# Side-chain swaps in a minibinder against cyclic pyranopterin monophosphate synthase

The target was bacterial cyclic pyranopterin monophosphate synthase.

Target sequence: MAEPLTHFDPSGAARMVAVTDKPETARAAVAEARVRMAPATLERIREGQIGKGDVLAVARLAAIAGAKQTPQLIPLCHPVRLTGIDVDFALEPELPGVRATVRVSAVDRTGPEMEAMTAAAAAALTIYDMCKAIDRGMTIESVYLVEKSGGKSGVWTRGDAP

Starting minibinder sequence: HDEEYSNSIRFDDADDSPALRYIRRLLARVRRRKARIRSSKAKASSPKDAEEELRELERLLRYLQRFERFFAREDRDRRRRRRRHQ

Predicted complex (target, then binder):
């Protein structure tokens, strides 16, 4: 420890930060979920009122709440400091169904991959719950990571959507 | 980019107030729409359609009220944790 003092300069505090603790970094993750449904159910979602997409407005809130509750659902997931959550929906007539895309940003030592995944799943489950009276047969076809960035491994991007 | 993007809720700096404000705006819109449907007898082309819309609005209201309670609890719990650190 005496040697670190010989390396001090006006920025010596920066050297001590590098030795004692790694800084948190900006990180992001994108996840998607797809809910397959009858074409009539998709049309009902498209026709929804109160600012269109009433189902989707509730699903957006569910995604946000899901991201924030990830450590309560995934016990080994360390709580991550989230800085933003963006949720988008696309109506996919060819599926047929709805695709939810959740982008989560964070500043932490680990990335928000599980938060993005959990948020997408929560959105999908909420779409099911809101529409089950008219379409009990809906399925959550997939929940998957699309992209992650930040951290030592750099950017990872999914090749093909499942 | 659209209204959905402009309505994105930023959180995780210890402040859920934007989410609570968003939910409360939605609640107010739902309540106003219910009131308009109930009072708009001269414009009701079909009582069955009006009643169905009211049922859908009631379901939406229940969802929004549950989210309001969740985010209000999260906001209180976060403030409690910050006070313990002081």
């Amino acid at each position: 420890m005496a040697e670190p003092l010989t390396h001090f300069d006006p920025s010596g505090a920066a050297r001590m930060v590098a030795v004692t603790d790694k800084p948190e970094t900006a990180r992001a993750a994108v996840a998607e979920a797809r809910v397959r449904m009858a074409p009539a159910t998709l049309e009902r979602i498209r026709e929804g009122q109160i600012g269109k997409g009433d189902v989707l407005a509730v699903a957006r809130l569910a995604a946000i709440a899901g991201a924030k509750q990830t450590p309560q659902l995934i016990p080994l997931c360390h709580p991550v400091r989230l800085t933003g959550i963006d949720v988008d929906f696309a109506l996919e007539p060819e599926l047929p169904g709805v695709r939810a895309t959740v982008r989560v940003s964070a500043v932490d030592r680990t990335g928000p991959e599980m938060e993005a995944m959990t948020a997408a799943a929560a959105a999908a489950l909420t779409i099911y719950d809101m529409c089950k009276a008219i379409d009990r047969g809906m399925t959550i076809e997939s929940v998957y990571l699309v992209e992650k960035s930040g951290g030592k491994s750099g950017v990872w991007t999914r090749g093909d959507a499942p | 980019h659209d209204e959905e993007y402009s309505n994105s809720i930023r959180f995780d700096d210890a402040d859920d107030s934007p989410a609570l404000r968003y939910i409360r705006r939605l609640l107010a819109r739902v309540r106003r729409r219910k009131a308009r449907i109930r009072s708009s007898k001269a414009k009701a082309s079909s009582p069955k359609d009006a009643e169905e819309e009211l049922r859908e609005l009631e379901r939406l209201l229940r969802y929004l009220q549950r989210f309001e309670r969740f985010f209000a609890r999260e906001d209180r719990d976060r403030r409690r944790r910050r006070r313990r650190h002081q």

All structures and binding effects described here were computed, not measured.

Step 1. Introducing D13A+F67Y into the binder raised its predicted affinity for the target. In a binder loop, D13 had made no stable contact, whereas A13 rested against target L82. On the binder's second helix, Y67 kept the contacts of F67 with target L61, A62 and A65 and also reached V58. A methyl group plausibly suited the leucine better than a carboxylate did, and tyrosine extended the ring's coverage of a nonpolar helical surface. The two contributions could not be separated, and both swaps entered the parent sequence, the best design so far.

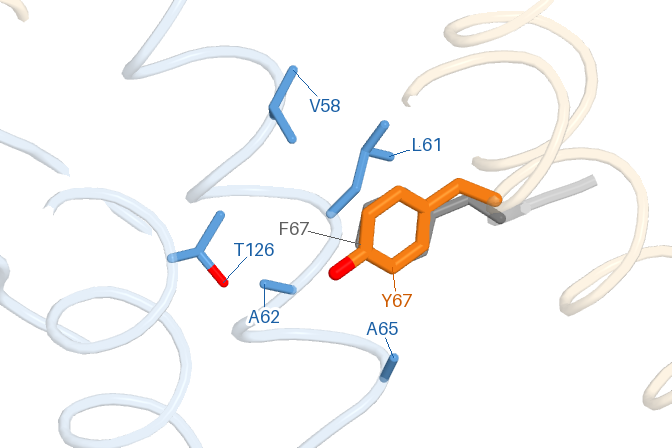
F67Y is shown with the old side chain in gray, the new one in orange, and target V58, L61, A62, A65 and T126 in blue. In every panel, a dashed line is a polar contact in that particular model; the text goes by what most predictions agree on, which may be fewer bonds.

Step 2. The E74D variant was predicted to bind about as well as the parent sequence. E74, on the binder's second helix, had only grazed target K68, while the shorter D74 formed a salt bridge with it. Binder Y63 also gained contact with target T126. The ion pair may have added little because charged groups must shed favorable interactions with water in order to meet. The swap was not kept.

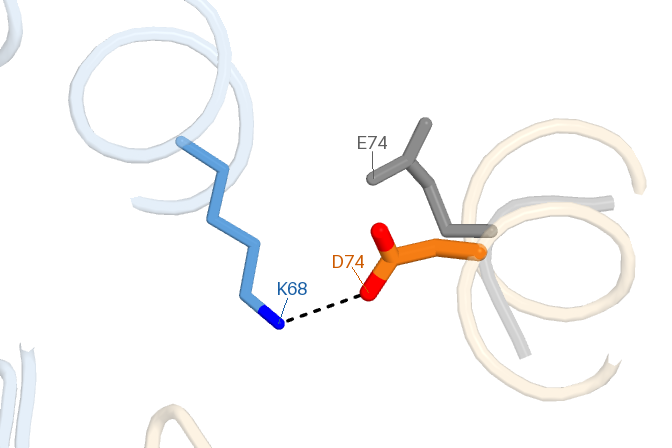
E74D is shown beside target K68.

Step 3. Predicted binding under R59W was impaired. R59, on the binder's second helix, had donated a hydrogen bond to the backbone of target D129, and W59 found no lasting partner. The bulky, rigid indole was probably less able than a flexible polar chain to settle against this part of the target. The parent sequence was unchanged.

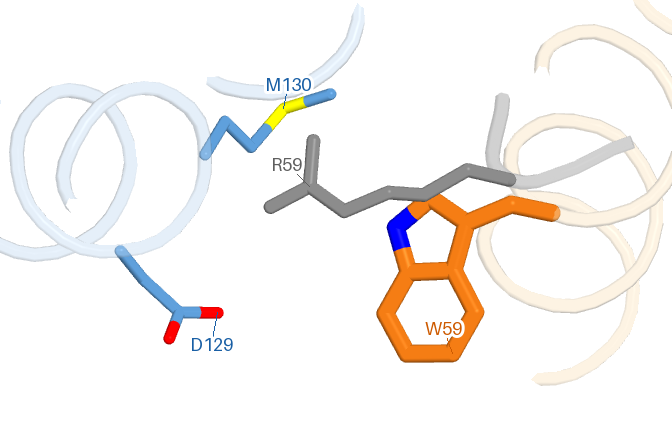
R59W is shown with target D129 and M130.

Step 4. Swapped into the parent sequence, Y63L weakened modelled binding. Y63, on the binder's second helix, had lain against target V58 and M130 while hydrogen bonding to D129. L63 retained only V58, and binder Y67 lost its own contact with that valine. Leucine was nonpolar but apparently too short to span the site, and it had no hydroxyl to offer the aspartate. Tyrosine was retained.

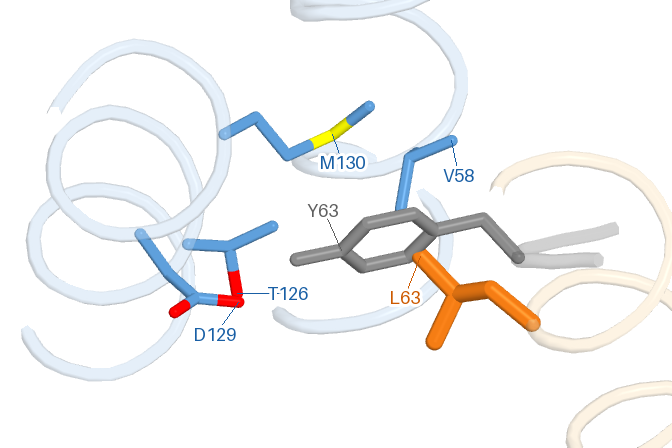
Y63L is shown with target V58, T126, D129 and M130.

Step 5. Introducing F70H lowered the computed affinity. F70, on the binder's second helix, had covered target A65 and Q69. H70 formed a hydrogen bond to Q69 but gave up that packing. The bond made by the smaller, more polar ring seemed not to repay the loss of buried nonpolar surface, and the swap was dropped.

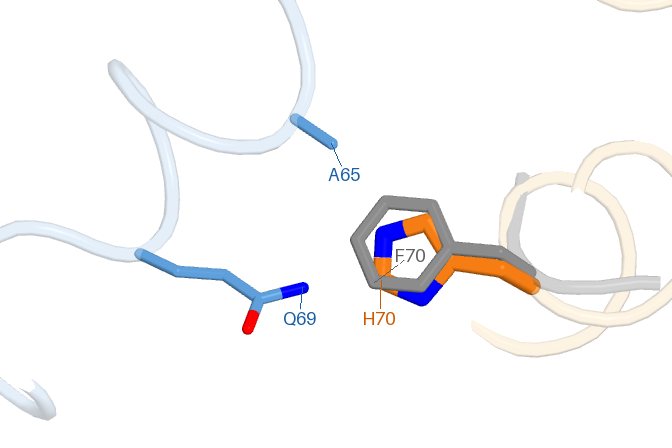
F70H is shown beside target A65 and Q69.

Step 6. The F71L variant was expected to bind far less avidly than the parent sequence. F71, on the binder's second helix, had sat against target I64, A65 and K68. With leucine, the binder could not be placed reliably on the target, so no new contacts could be assigned. Since leucine is also hydrophobic, the result suggested that the size and flat shape of the ring mattered. F71 stayed.

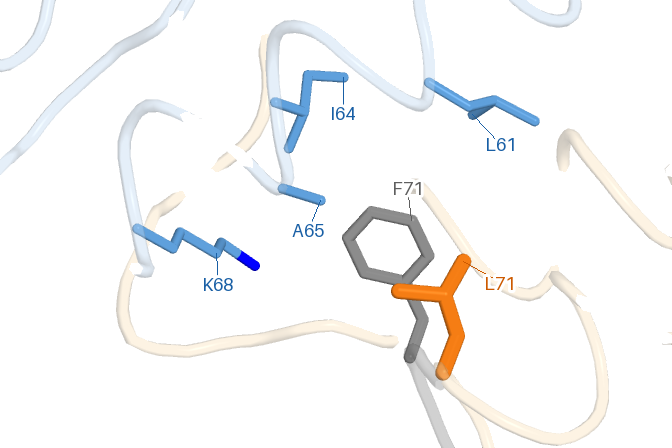
F71L is shown with target L61, I64, A65 and K68.

Step 7. Modelled binding under S8E+F70P was severely impaired. Binder loop residue S8 had brushed target D86, V87 and D88, and binder F70 had contacted target A65 and Q69. The variant gave no dependable bound arrangement. Glutamate may have been repelled by the two aspartates, while proline removed an aromatic ring and probably distorted the second helix. Either swap or both could have been responsible, and neither was kept.

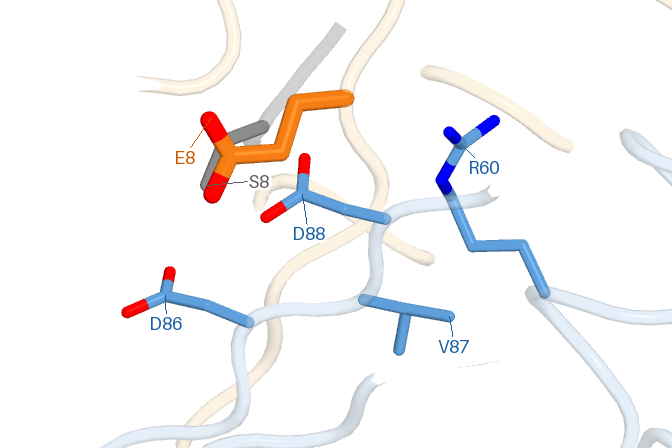
S8E is shown near target R60, D86, V87 and D88, with the variant superimposed on the earlier design's pose.

Step 8. Placed in the parent sequence, Y63N reduced predicted binding. Binder N63 maintained none of the tyrosine's contacts with target V58, D129 and M130. The salt bridge from binder E56 to target R44 was also lost, as was the contact of binder Y67 with target V58. Together with step 4, this implied that neither a small polar group nor an aliphatic one could replace tyrosine's combination of ring and hydroxyl. The swap was discarded.

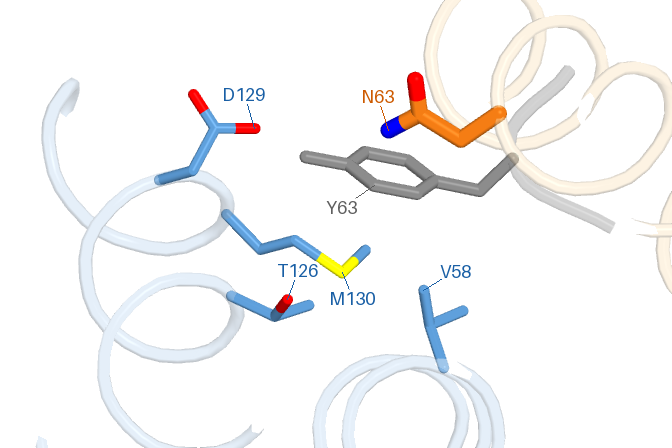
Y63N is shown with target V58, T126, D129 and M130.

Step 9. Introducing I9Y+Y22M left the predicted affinity about the same. On the binder's strand, I9 had lightly touched target I85 and D86, whereas Y9 lay against R60 and I64. On its first helix, M22 kept the contact of Y22 with target L61 but lost a hydrogen bond to R60. Elsewhere, binder F11 gained target K68 and I85, binder Y63 gained target T126, and binder Y67 lost target V58. Gains and losses may have offset each other, and the parent sequence stood.

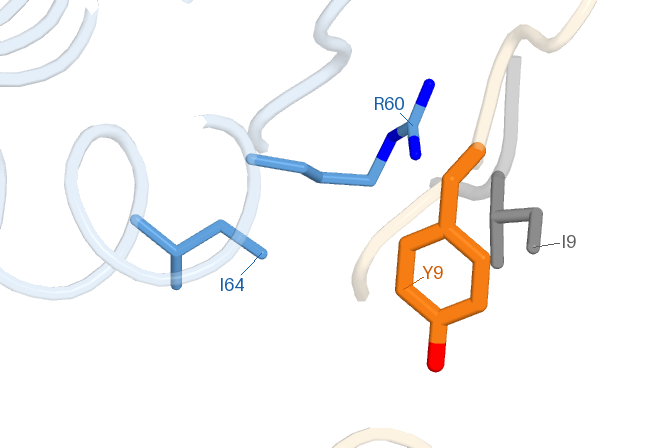
I9Y is shown beside target R60 and I64.

Step 10. The Y67K variant was predicted to bind much less avidly than the parent sequence. Binder Y67 had covered target V58, L61, A62 and A65, and with lysine the binder's placement became uncertain. Both phenylalanine and tyrosine had been accommodated here, so the likely cause was the exchange of a broad ring for a charged chain on a nonpolar patch. Y67 was retained.

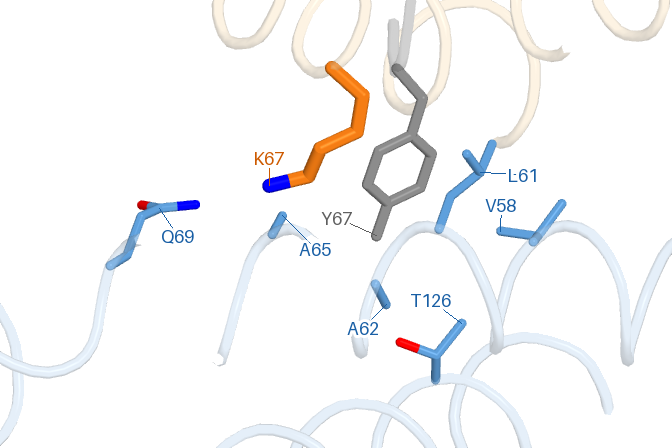
Y67K is shown with target V58, L61, A62, A65, Q69 and T126.

Step 11. Computed binding under D2A+L26Y was preserved. Near the binder's N terminus, D2 and A2 both merely skimmed the target around L91, E92 and P93. On the first helix, Y26 kept the contact of L26 with target A57 and added packing and a hydrogen bond with D54. Binder Y5 also reached target L91. The added contacts did not explain the unchanged outcome, and the swaps were not carried forward.

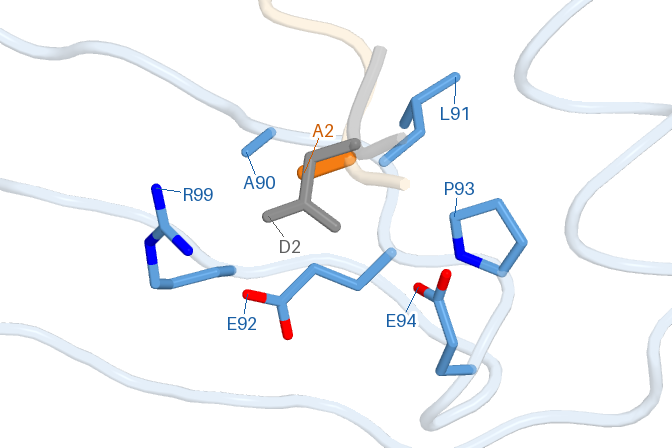
D2A is shown with target A90, L91, E92, P93, E94 and R99.

Step 12. Swapped into the parent sequence, R59Q boosted predicted binding. Binder Q59 gave up the arginine's hydrogen bond to the backbone of target D129 and rested against M130, while binder Y63 gained contact with target T126. Given the result with tryptophan in step 3, the site appeared to favor a slim, neutral chain of moderate length. The T126 contact was unlikely to be the whole explanation, having appeared without benefit in steps 2 and 9. This variant became the parent sequence.

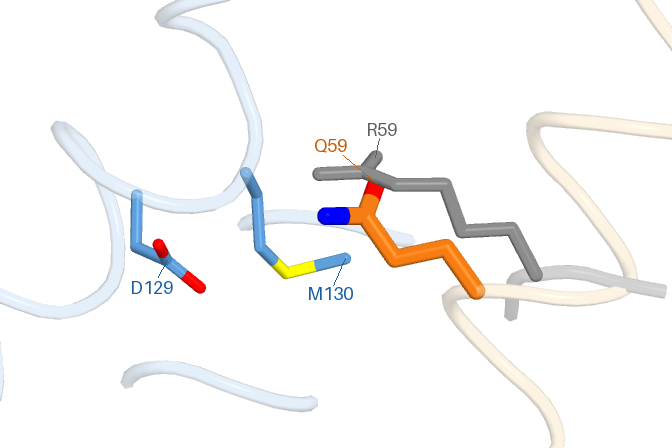
R59Q is shown beside target D129 and M130.

Step 13. Introducing N7K+D16Y sharply lowered the modelled affinity. The backbone of binder loop residue N7 had hydrogen bonded to target R60, whereas K7 only grazed R60, V87 and D88. On the first helix, Y16 still touched target K68 but could not form the salt bridge made by D16. Also lost were a backbone hydrogen bond between binder A13 and target T83, and the contacts of binder E3 and Y63 with target R46 and T126, respectively. Adding a positive charge near an arginine and removing a lysine's counter-charge were both plausible causes. Neither swap was tested alone or kept.

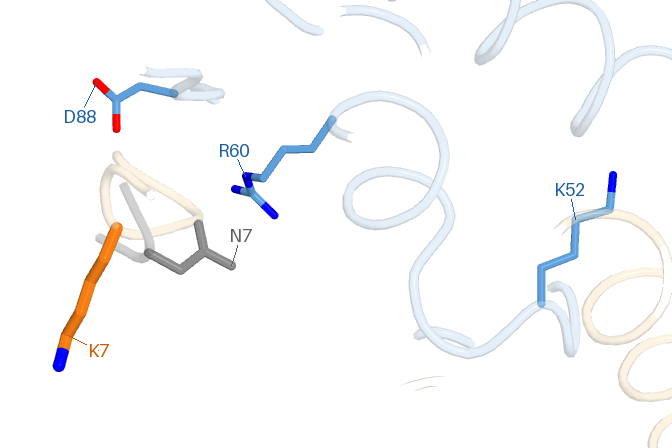
N7K is shown with target K52, R60 and D88.

Step 14. The L60T+F70Y variant was expected to bind more avidly than the parent sequence. On the binder's second helix, L60 had pressed against target D54, whereas the smaller T60 only brushed G53, D54, V58 and M130. Binder Y70 kept target A65 and Q69 and added K68, although binder R29 lost a hydrogen bond to the backbone of target I50. Threonine may have left the aspartate better solvated, and tyrosine, unlike histidine or proline, preserved a six-membered aromatic ring. The gain could not be assigned to either swap, and both joined the parent sequence.

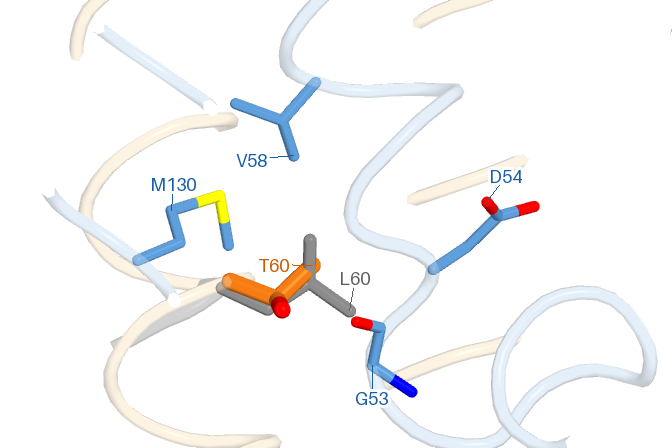
L60T is shown with target G53, D54, V58 and M130.

Step 15. Predicted binding under I9Y+F11T was impaired. On the binder's strand, Y9 met target I64, where I9 had made only glancing contacts with R60 and I85 to V87. F11 had lain against target R60 and I64 and shared a backbone hydrogen bond with I85, but T11 held no steady contact. Binder Y70 also lost target K68. Loss of the F11 ring seemed the likelier cause, since I9Y had been tolerated in step 9, albeit with a different partner swap and parent sequence. The pair was dropped.

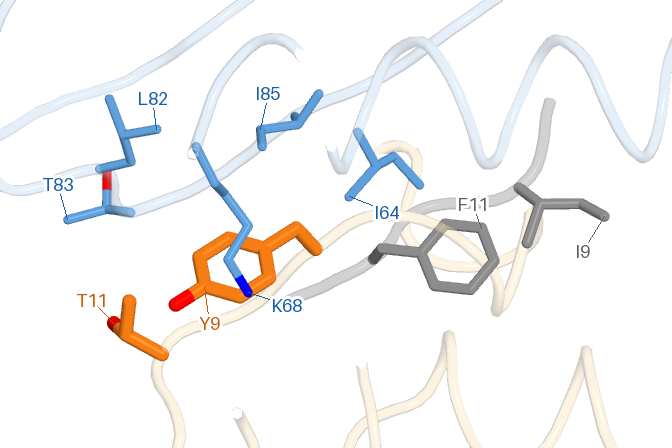
I9Y+F11T is shown with target I64, K68, L82, T83 and I85, with the old binder superimposed on the new pose.

The best design overall came from step 14 and carried D13A+R59Q+L60T+F67Y+F70Y. It was predicted to bind far better than the starting design, and its interface was modelled with confidence.

Final sequence: HDEEYSNSIRFDAADDSPALRYIRRLLARVRRRKARIRSSKAKASSPKDAEEELRELEQTLRYLQRYERYFAREDRDRRRRRRRHQ

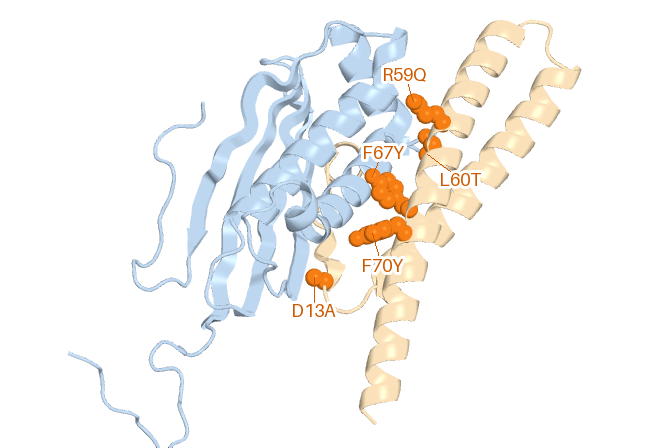
The whole final complex is shown with the target in pale blue, the binder in pale orange, and side chains that differ from the start as orange spheres.

Against this target, the predictions favored a row of aromatic side chains on the binder's second helix. Position 63 was best served by tyrosine, which spanned target V58, T126 and M130 and hydrogen bonded to D129. Y67, Y70 and F71 covered the target helix from L61 to Q69. Beside this core, glutamine was preferred to arginine or tryptophan at binder position 59, and threonine at 60 belonged to a favorable pair.

The modelled interface also drew on binder F11 and A13, which combined nonpolar packing with backbone hydrogen bonds to target I85 and T83. Binder Y22, I23 and L26 added packing around target A57 and L61. Complementary charges lay around these contacts, though their individual worth was not established: binder D16 and E74 faced target K68, binder E52 and E56 faced target R44, and binder R10 faced target D86.

The predictions disfavored replacing the core rings with smaller, aliphatic or charged side chains. On the weaker evidence of paired swaps, they also argued against proline in the second helix, the loss of binder F11 or D16, and like charges near target R60, D86 or D88. Additional contacts at the margins did not reliably improve predicted binding.